Designing a minibinder against a Musca odorant-binding protein

The surface in question is largely helical, with hydrophobic and aromatic side chains bordered by charged ones and a few loops. It belongs to general odorant-binding protein 57c-like from Musca, and a 75-residue helical minibinder covers it. All structures and effects on binding described here come from computation, not laboratory measurement.

Target sequence: MHFLKIVFIIVTAAALTKAKTFAEVTHNKCRRMYGLSDNETTTMTNLLATIPNDIDVRYKCYMHCIMIGWGHLDEDGRFRIEWIKEDQHLSEDHLKVLENCIERHNGIDDQCEYVFTTTICAMEGYKDLE

Starting binder: MTPGERAIEEVEEKLKQLSPNSSLEEIRRVIQEMEDLVDSVDESEISPEQAERLQRLFSIAEFLEFMRELDELLQ

This is the structural model for those sequences.
């Protein structure tokens, strides 16, 4: 049985709940994988404003899991920049911010930390483009 | 064009309205519009391949919402 077909069958079976099934599948899967409730996810998101360097590793791995679900990471765990540009409709200026953040944090060995830190870096850089 | 194919194109067009700098309110409104579009299509009209595509499109919109929530907290 092919992995893609298994994932597809699960999504199809849940299609009786229609749009909600498509809208939350990745987030729910990733929360379950790392033992996070909706409330814990919200609480950790709120903590980013006060203690960003002390965020629970489960939350960082949750973010990494989401990027896997989007197909935005390659087999080596690196960002697929051209796919991200197309999927998120990034302008050339947004793309430059993302590329700079990737290069700046490319030395981080832990994949959960790498994805988390790079994403926060990009978000801060995007603010300057508005 | 099949109803499933039309739904995907319409969802993609809605998603194009968003950027990483879109407001949280706009992102949530667009997500609701995407949900309404998919809900208007009979389940039998959505192939397995189309369902996977729709899941990906919704995941992109949900990630933009998530990133915007983080951005507002970091302000």
């Amino acid at each position: 049985m092919h992995f893609l077909k298994i994932v597809f069958i699960i999504v199809t079976a849940a299609a009786l709940t229609k749009a909600k099934t498509f809208a939350e599948v990745t987030h729910n899967k990733c929360r379950r994988m790392y033992g996070l409730s909706d409330n814990e996810t919200t609480t950790m998101t709120n903590l980013l404003a006060t203690i960003p360097n002390d965020i629970d590793v489960r939350y960082k791995c949750y973010m990494h899991c989401i990027m896997i679900g989007w197909g935005h990471l390659d087999e080596d765990g690196r960002f697929r920049i051209e796919w991200i540009k197309e999927d998120q409709h990034l302008s050339e200026d947004h793309l430059k911010v993302l590329e700079n953040c990737i290069e700046r944090h490319n030395g981080i060995d832990d994949q959960c930390e790498y994805v988390f830190t790079t994403t926060i870096c990009a978000m801060e850089g995007y603010k300057d483009l508005e | 064009m099949t109803p499933g194919e039309r739904a995907i194109e319409e969802v993609e067009e809605k998603l194009k309205q968003l950027s990483p700098n879109s407001s949280l309110e706009e992102i949530r409104r667009v997500i609701q519009e995407m949900e309404d579009l998919v809900d208007s299509v009979d389940e039998s009209e959505i192939s397995p391949e189309q369902a996977e595509r729709l899941q990906r499109l919704f995941s992109i919109a949900e990630f933009l919402e998530f990133m915007r929530e983080l951005d507002e907290l970091l302000q």

Every mutation is in the binder. Each variant is built from, and compared with, the incumbent, meaning the best design so far.

Problem: Binder Phe66 packs against target Met63, and binder Leu73 against target Thr45 and Asn46. Is p.Phe66Ser with p.Leu73Gln predicted to be deleterious to binding?

Solution: Yes, deleterious. The variant finds no reliable placement on the target. Two hydrophobic side chains turn polar, which probably costs packing, but their effects cannot be separated.

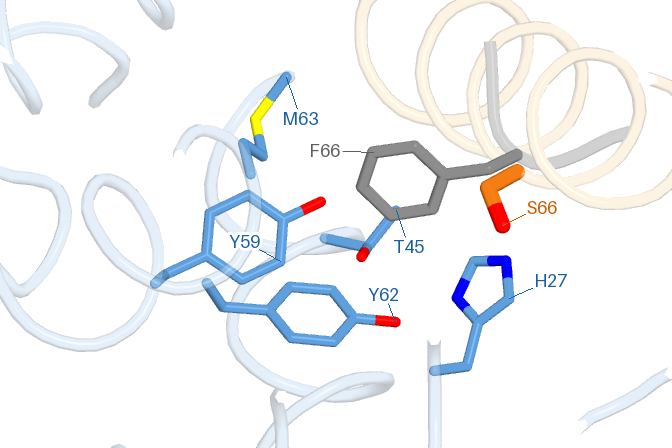
Here p.Phe66Ser is overlaid on the incumbent's pose near target Tyr59, Tyr62 and Met63, with the old side chain gray, the new one orange and target residues blue. These views use one predicted model apiece and draw its polar contacts as dashes; the text goes by what most predictions agree on, which may be fewer bonds.

Problem: Binder Asn21, in a loop, hydrogen-bonds to target His94, Glu130 and the Tyr126 backbone. Is the p.Asn21His variant a stronger or weaker predicted binder than the incumbent?

Solution: A weaker one, with an uncertain binding mode. Histidine can form hydrogen bonds, but its ring may not reproduce the small amide's geometry.

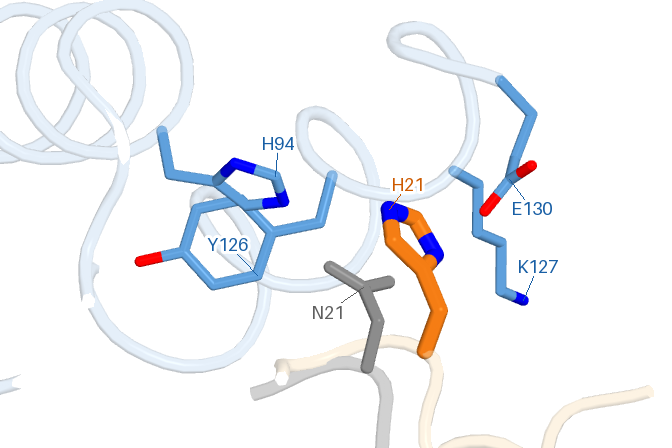
The p.Asn21His site with target His94, Tyr126 and Glu130.

Problem: Binder Lys16, in the first helix, grazes target His89. Is the p.Lys16Arg variant expected to hold the target as well as before?

Solution: Yes, about as well. Arginine makes no persistent target contact, so exchanging positive side chains here seems to matter little. The incumbent stays.

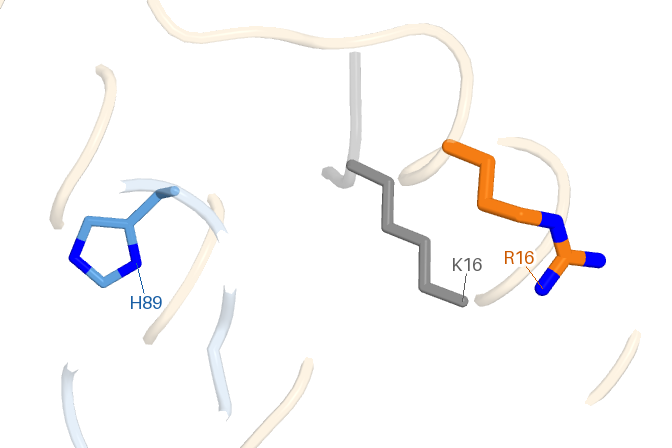
The p.Lys16Arg site with target His89.

Problem: Is p.Asn21Ala, at the binder residue hydrogen-bonded to target His94, Tyr126 and Glu130, deleterious to predicted binding?

Solution: Yes, and the model cannot place the variant dependably. Alanine's side chain forms no hydrogen bonds, so the loop presumably loses an anchor.

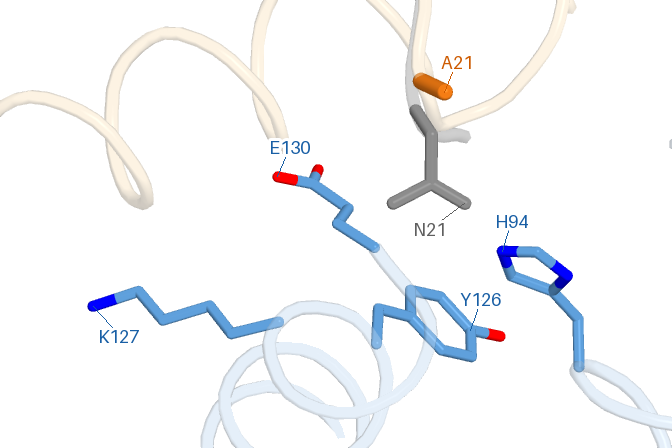
Target His94, Tyr126 and Glu130 around p.Asn21Ala.

Problem: Binder Glu43, in a loop, rests against target Lys18, while binder Phe63, in the third helix, packs on target Met67 and Trp70. Does p.Glu43Pro with p.Phe63Asp make a stronger or weaker predicted binder?

Solution: A weaker one, without a trustworthy pose. Aspartate suits a hydrophobic patch poorly, and proline constrains the loop; either could be responsible.

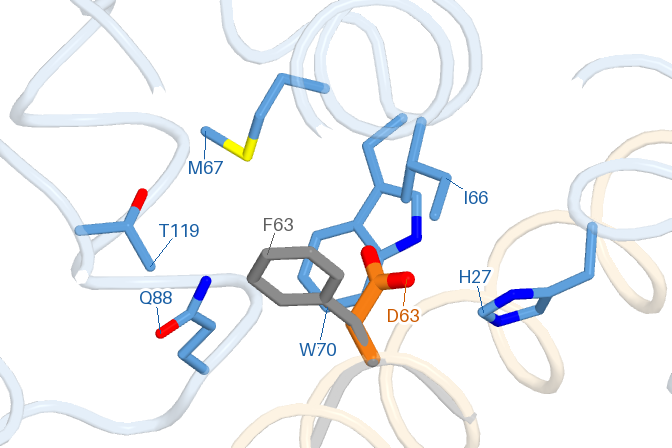
The p.Phe63Asp mutation overlaid on the incumbent's pose, near target Met67, Trp70 and Thr119.

Problem: Binder Ile60, in the third helix, packs against target Asp87. Is the p.Ile60Asp variant modelled to hold on as well?

Solution: No, it holds less well, and its placement is doubtful. Putting one carboxylate beside another probably causes repulsion.

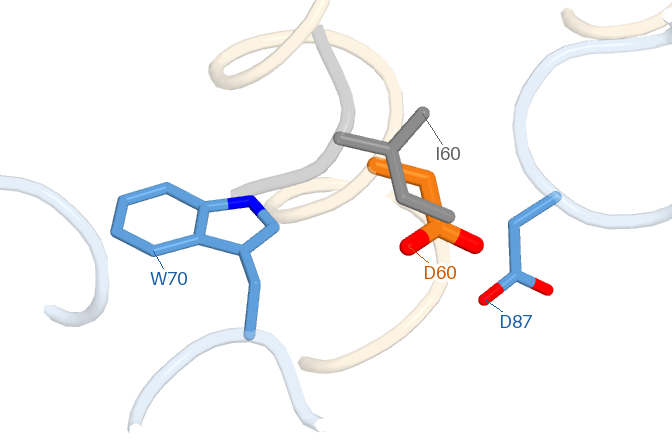
The p.Ile60Asp site with target Trp70 and Asp87.

Problem: Binder Ala51 and Gln55, early in the third helix, both touch target Phe22. Is p.Ala51Asp with p.Gln55Lys predicted to be deleterious?

Solution: No, it is advantageous, and both mutations enter the incumbent. Binder Lys55 still packs on target Phe22, perhaps through its long hydrocarbon stem, while binder Asp51 has no lasting contact. The second helix loses contacts with target Lys18 and Ala19. The contacts do not explain the gain, and neither mutation can take sole credit.

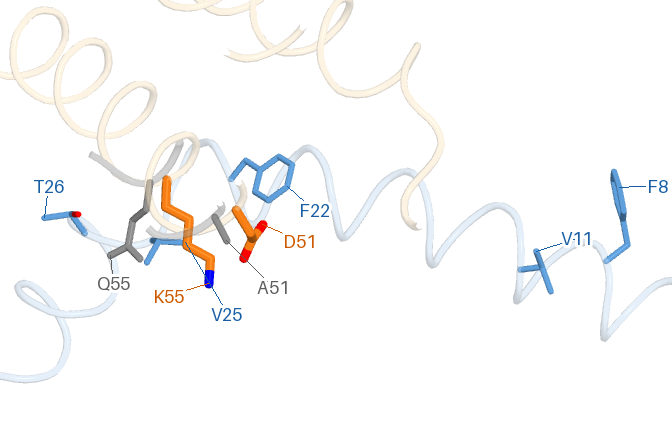
The p.Gln55Lys and p.Ala51Asp sites with target Phe22, Val25 and Thr26.

Problem: Binder Asn21 now hydrogen-bonds to target His94 and the Tyr126 backbone, and packs on target Glu130. Which describes p.Asn21Gln, stronger or weaker predicted binding?

Solution: Much weaker, with no convincing pose. Glutamine keeps the amide but adds a carbon. Together with histidine and alanine, this suggests the site needs both asparagine's chemistry and its reach.

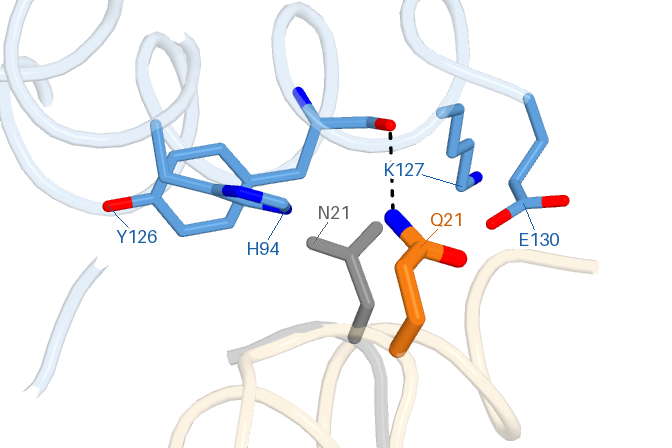
The p.Asn21Gln site beside target His94, Tyr126 and Glu130.

Problem: Binder Lys16 now packs on target His89. Is the p.Lys16Phe variant expected to keep its hold?

Solution: No, it holds far less well, and its position is unresolved. Since arginine was tolerated, this site may prefer a flexible, charged side chain to a hydrophobic ring.

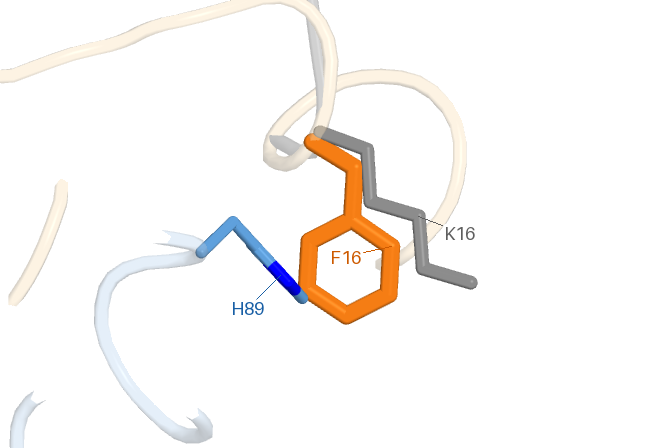
The p.Lys16Phe mutation overlaid on the incumbent's pose beside target His89.

Problem: Binder Lys55 lies against target Phe22. Is p.Lys55Ser deleterious to computed binding?

Solution: Yes, severely, and no dependable complex emerges. Serine is probably too short to cover the ring that both glutamine and lysine reach.

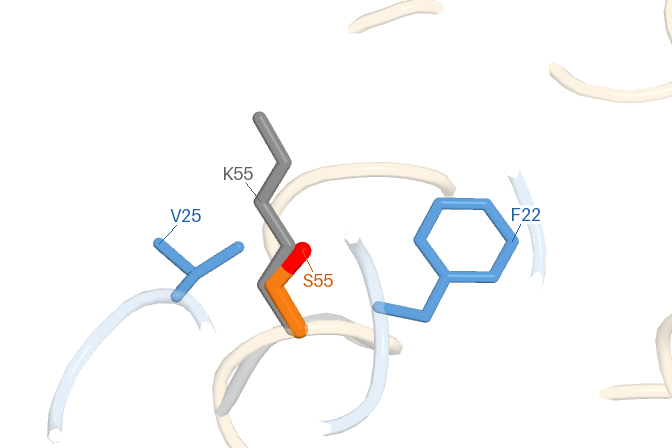
The p.Lys55Ser mutation superimposed on the incumbent's pose, with target Phe22 and Val25.

Problem: Binder Met67, in the third helix, packs among target Met63, Thr119 and Met123. Is the p.Met67Glu variant a stronger or weaker predicted binder?

Solution: A weaker one. The binder shifts, glutamate retains only target Met123, and binder Phe66 leaves target Tyr59. Burying a charge in this largely nonpolar patch is probably costly.

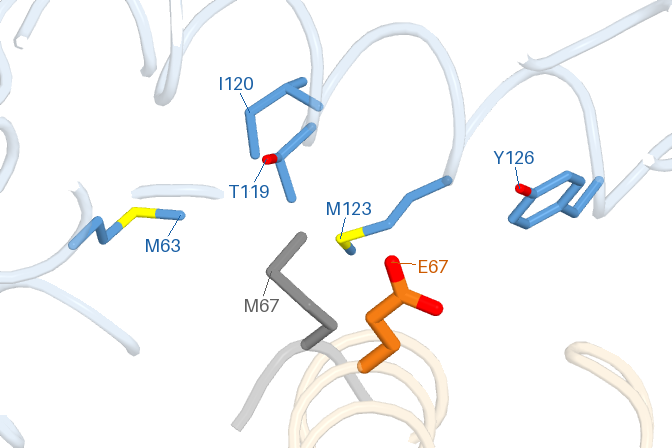
Target Met63, Thr119 and Met123 around p.Met67Glu.

Problem: Binder Arg56, in the third helix, hydrogen-bonds to the target Trp70 backbone, packs on target Trp83 and forms a salt bridge with target Asp87. Is the p.Arg56Lys variant predicted to hold on as well?

Solution: Yes, and far better, so it becomes the incumbent. Lysine hydrogen-bonds to the target Trp83 backbone instead and forms salt bridges with both target Glu86 and Asp87. Binder Ser59 gains a hydrogen bond to target His72, and binder Leu57 meets target Asp87. Lysine's compact charged tip apparently fits this acidic corner better than arginine's broad one.

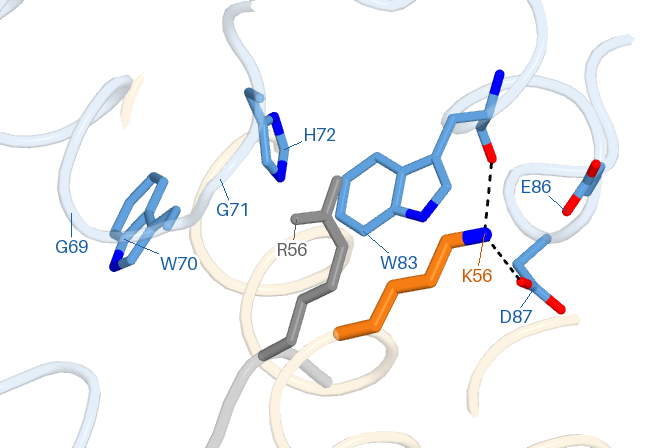
The p.Arg56Lys site with target Trp70, Trp83, Glu86 and Asp87.

Problem: Binder Leu73, near the end of the third helix, only brushes target Thr45 and Ala49. Is p.Leu73Ala expected to be deleterious?

Solution: No, it is advantageous and joins the incumbent. Alanine packs on target Leu48, and binder Phe66 gains target Met44. A smaller side chain may let the helix settle closer.

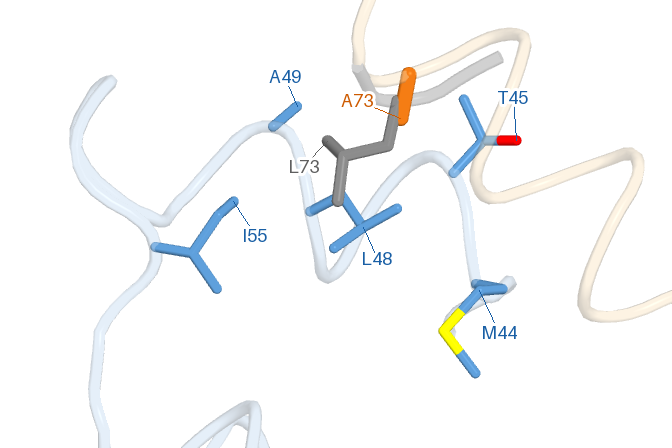
The p.Leu73Ala site with target Met44, Thr45, Leu48 and Ala49.

Problem: Binder Leu64, in the third helix, makes glancing contact with target Gln88. Does p.Leu64Glu give stronger or weaker predicted binding?

Solution: Weaker. Glutamate also just skims target Gln88, but elsewhere binder Asn21 loses its hydrogen bond to target Tyr126, binder Phe63 leaves target Thr119, and binder Phe66 trades target Met44 for target Ile66. The local contact explains little; the charge may disturb how the helix sits.

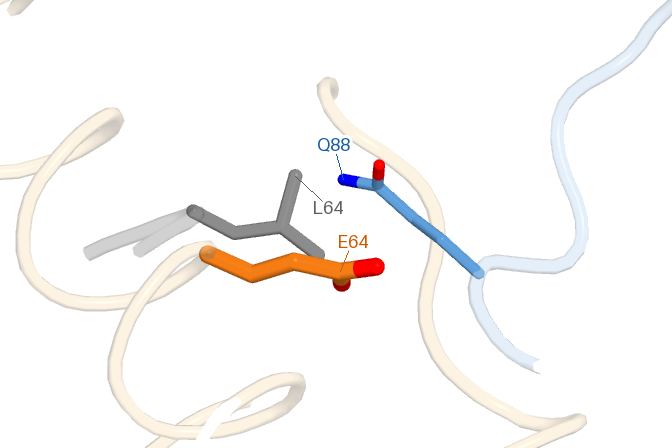
The p.Leu64Glu site with target Gln88.

Problem: Binder Met67 now packs on target Thr119 and Tyr126. Is the p.Met67Phe variant modelled to hold on as well?

Solution: No, less well. The ring adds target Ala122 and Met123, but binder Phe63, Glu69 and Leu70 lose target Thr119, Met44 and Ile120, respectively. Given the glutamate result, the site seems to favor a side chain that is both nonpolar and flexible.

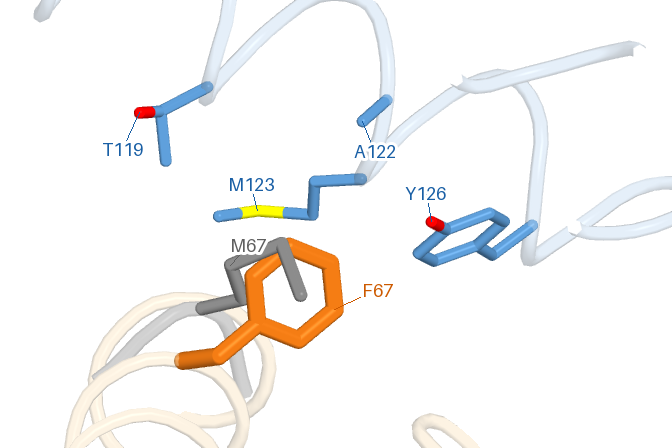
Target Thr119, Ala122, Met123 and Tyr126 around p.Met67Phe.

Problem: Binder Leu70, in the third helix, nestles among target Leu48, Tyr59, Ile120 and Met123. Is p.Leu70Phe deleterious to predicted binding?

Solution: Yes. The ring keeps target Ile120 and Met123 but exchanges the others for Met44, Leu47 and Phe116. Binder Phe66 and Glu69 both lose target Met44, and the latter approaches the like-charged target Glu40. The extra bulk probably displaces useful neighboring contacts.

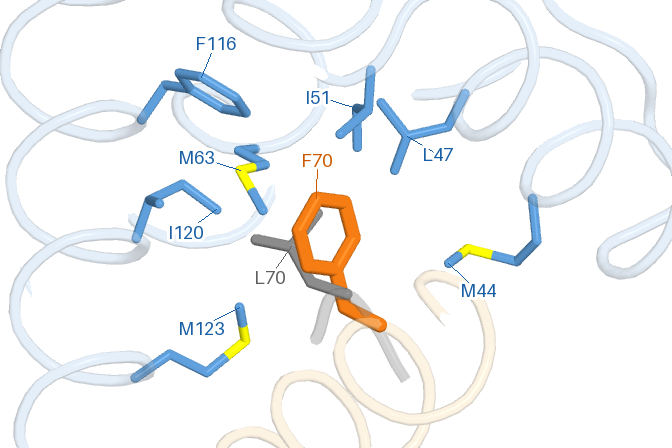
The p.Leu70Phe site with target Met44, Leu47, Phe116, Ile120 and Met123.

Problem: Binder Leu64 lightly touches target Gln88. Is the p.Leu64Phe variant a stronger or weaker predicted binder?

Solution: Neither; it is roughly equivalent, and the incumbent stays. Phenylalanine packs on target Gln88, while binder Lys55 loses a hydrogen bond to target Thr17 and binder Met67 leaves target Thr119. The position seems to tolerate bulk better than negative charge.

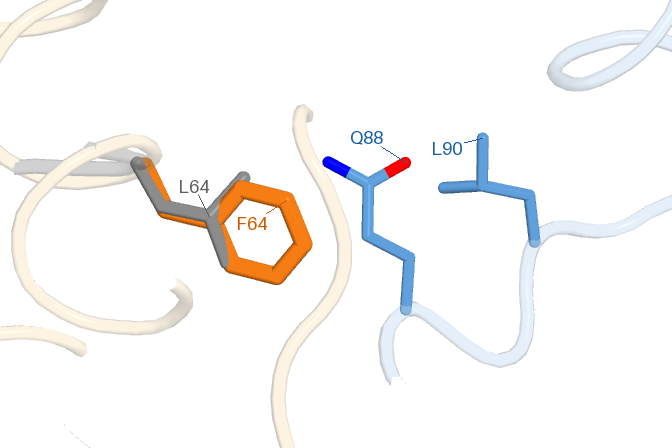
The p.Leu64Phe site with target Gln88 and Leu90.

Problem: Binder Lys16 packs on target His89, and binder Lys55 touches target Ala19 and Phe22 while hydrogen-bonding to the target Thr17 backbone. Is a variant with p.Lys16Tyr and p.Lys55Thr expected to hold on as well?

Solution: No, less well. Tyrosine touches target Asp87 and His89, while threonine keeps only target Phe22. The result echoes the earlier ring at binder position 16 and short side chain at 55, but cannot be assigned to either mutation.

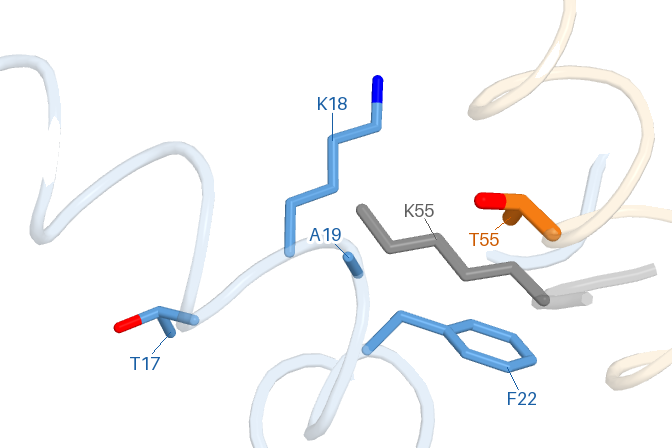
The p.Lys55Thr site with target Thr17, Ala19 and Phe22.

The best design carries p.Ala51Asp, p.Gln55Lys, p.Arg56Lys and p.Leu73Ala. It is predicted to bind far better than the starting design, with a confidently modelled interface.

Final binder: MTPGERAIEEVEEKLKQLSPNSSLEEIRRVIQEMEDLVDSVDESEISPEQDERLKKLFSIAEFLEFMRELDEALQ

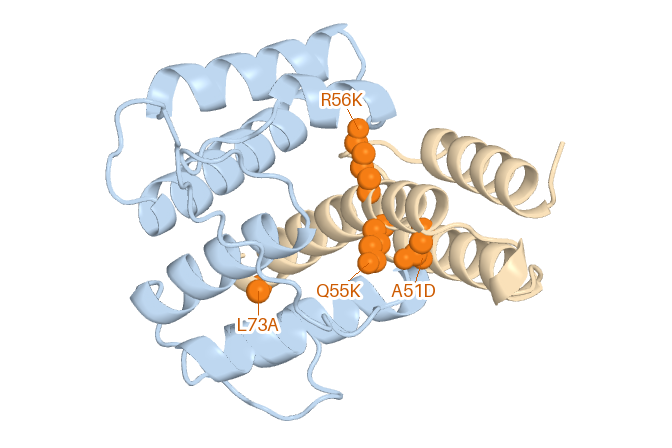
The whole final complex, with the target pale blue, the binder pale orange and side chains that differ from the start as orange spheres.

The predictions favor a hydrophobic face on the binder's third helix. Binder Phe63, Phe66, Met67 and Leu70 cover the target patch that includes Met44, Leu48, Tyr59, Met63, Trp70, Thr119 and Met123. Fit appears to matter more than bulk, with flexible methionine preferred at binder position 67, leucine at 70 and small alanine at 73.

Around that face, the predictions favor precise polar contacts: binder Asn21 against target His94 and Tyr126, binder Lys56 against target Glu86 and Asp87, and a long side chain such as lysine at binder position 55 across target Phe22. They argue against negative charge at binder positions 60, 64 and 67, phenylalanine at 16, 67 and 70, shortening 55, and replacing Asn21, even with glutamine.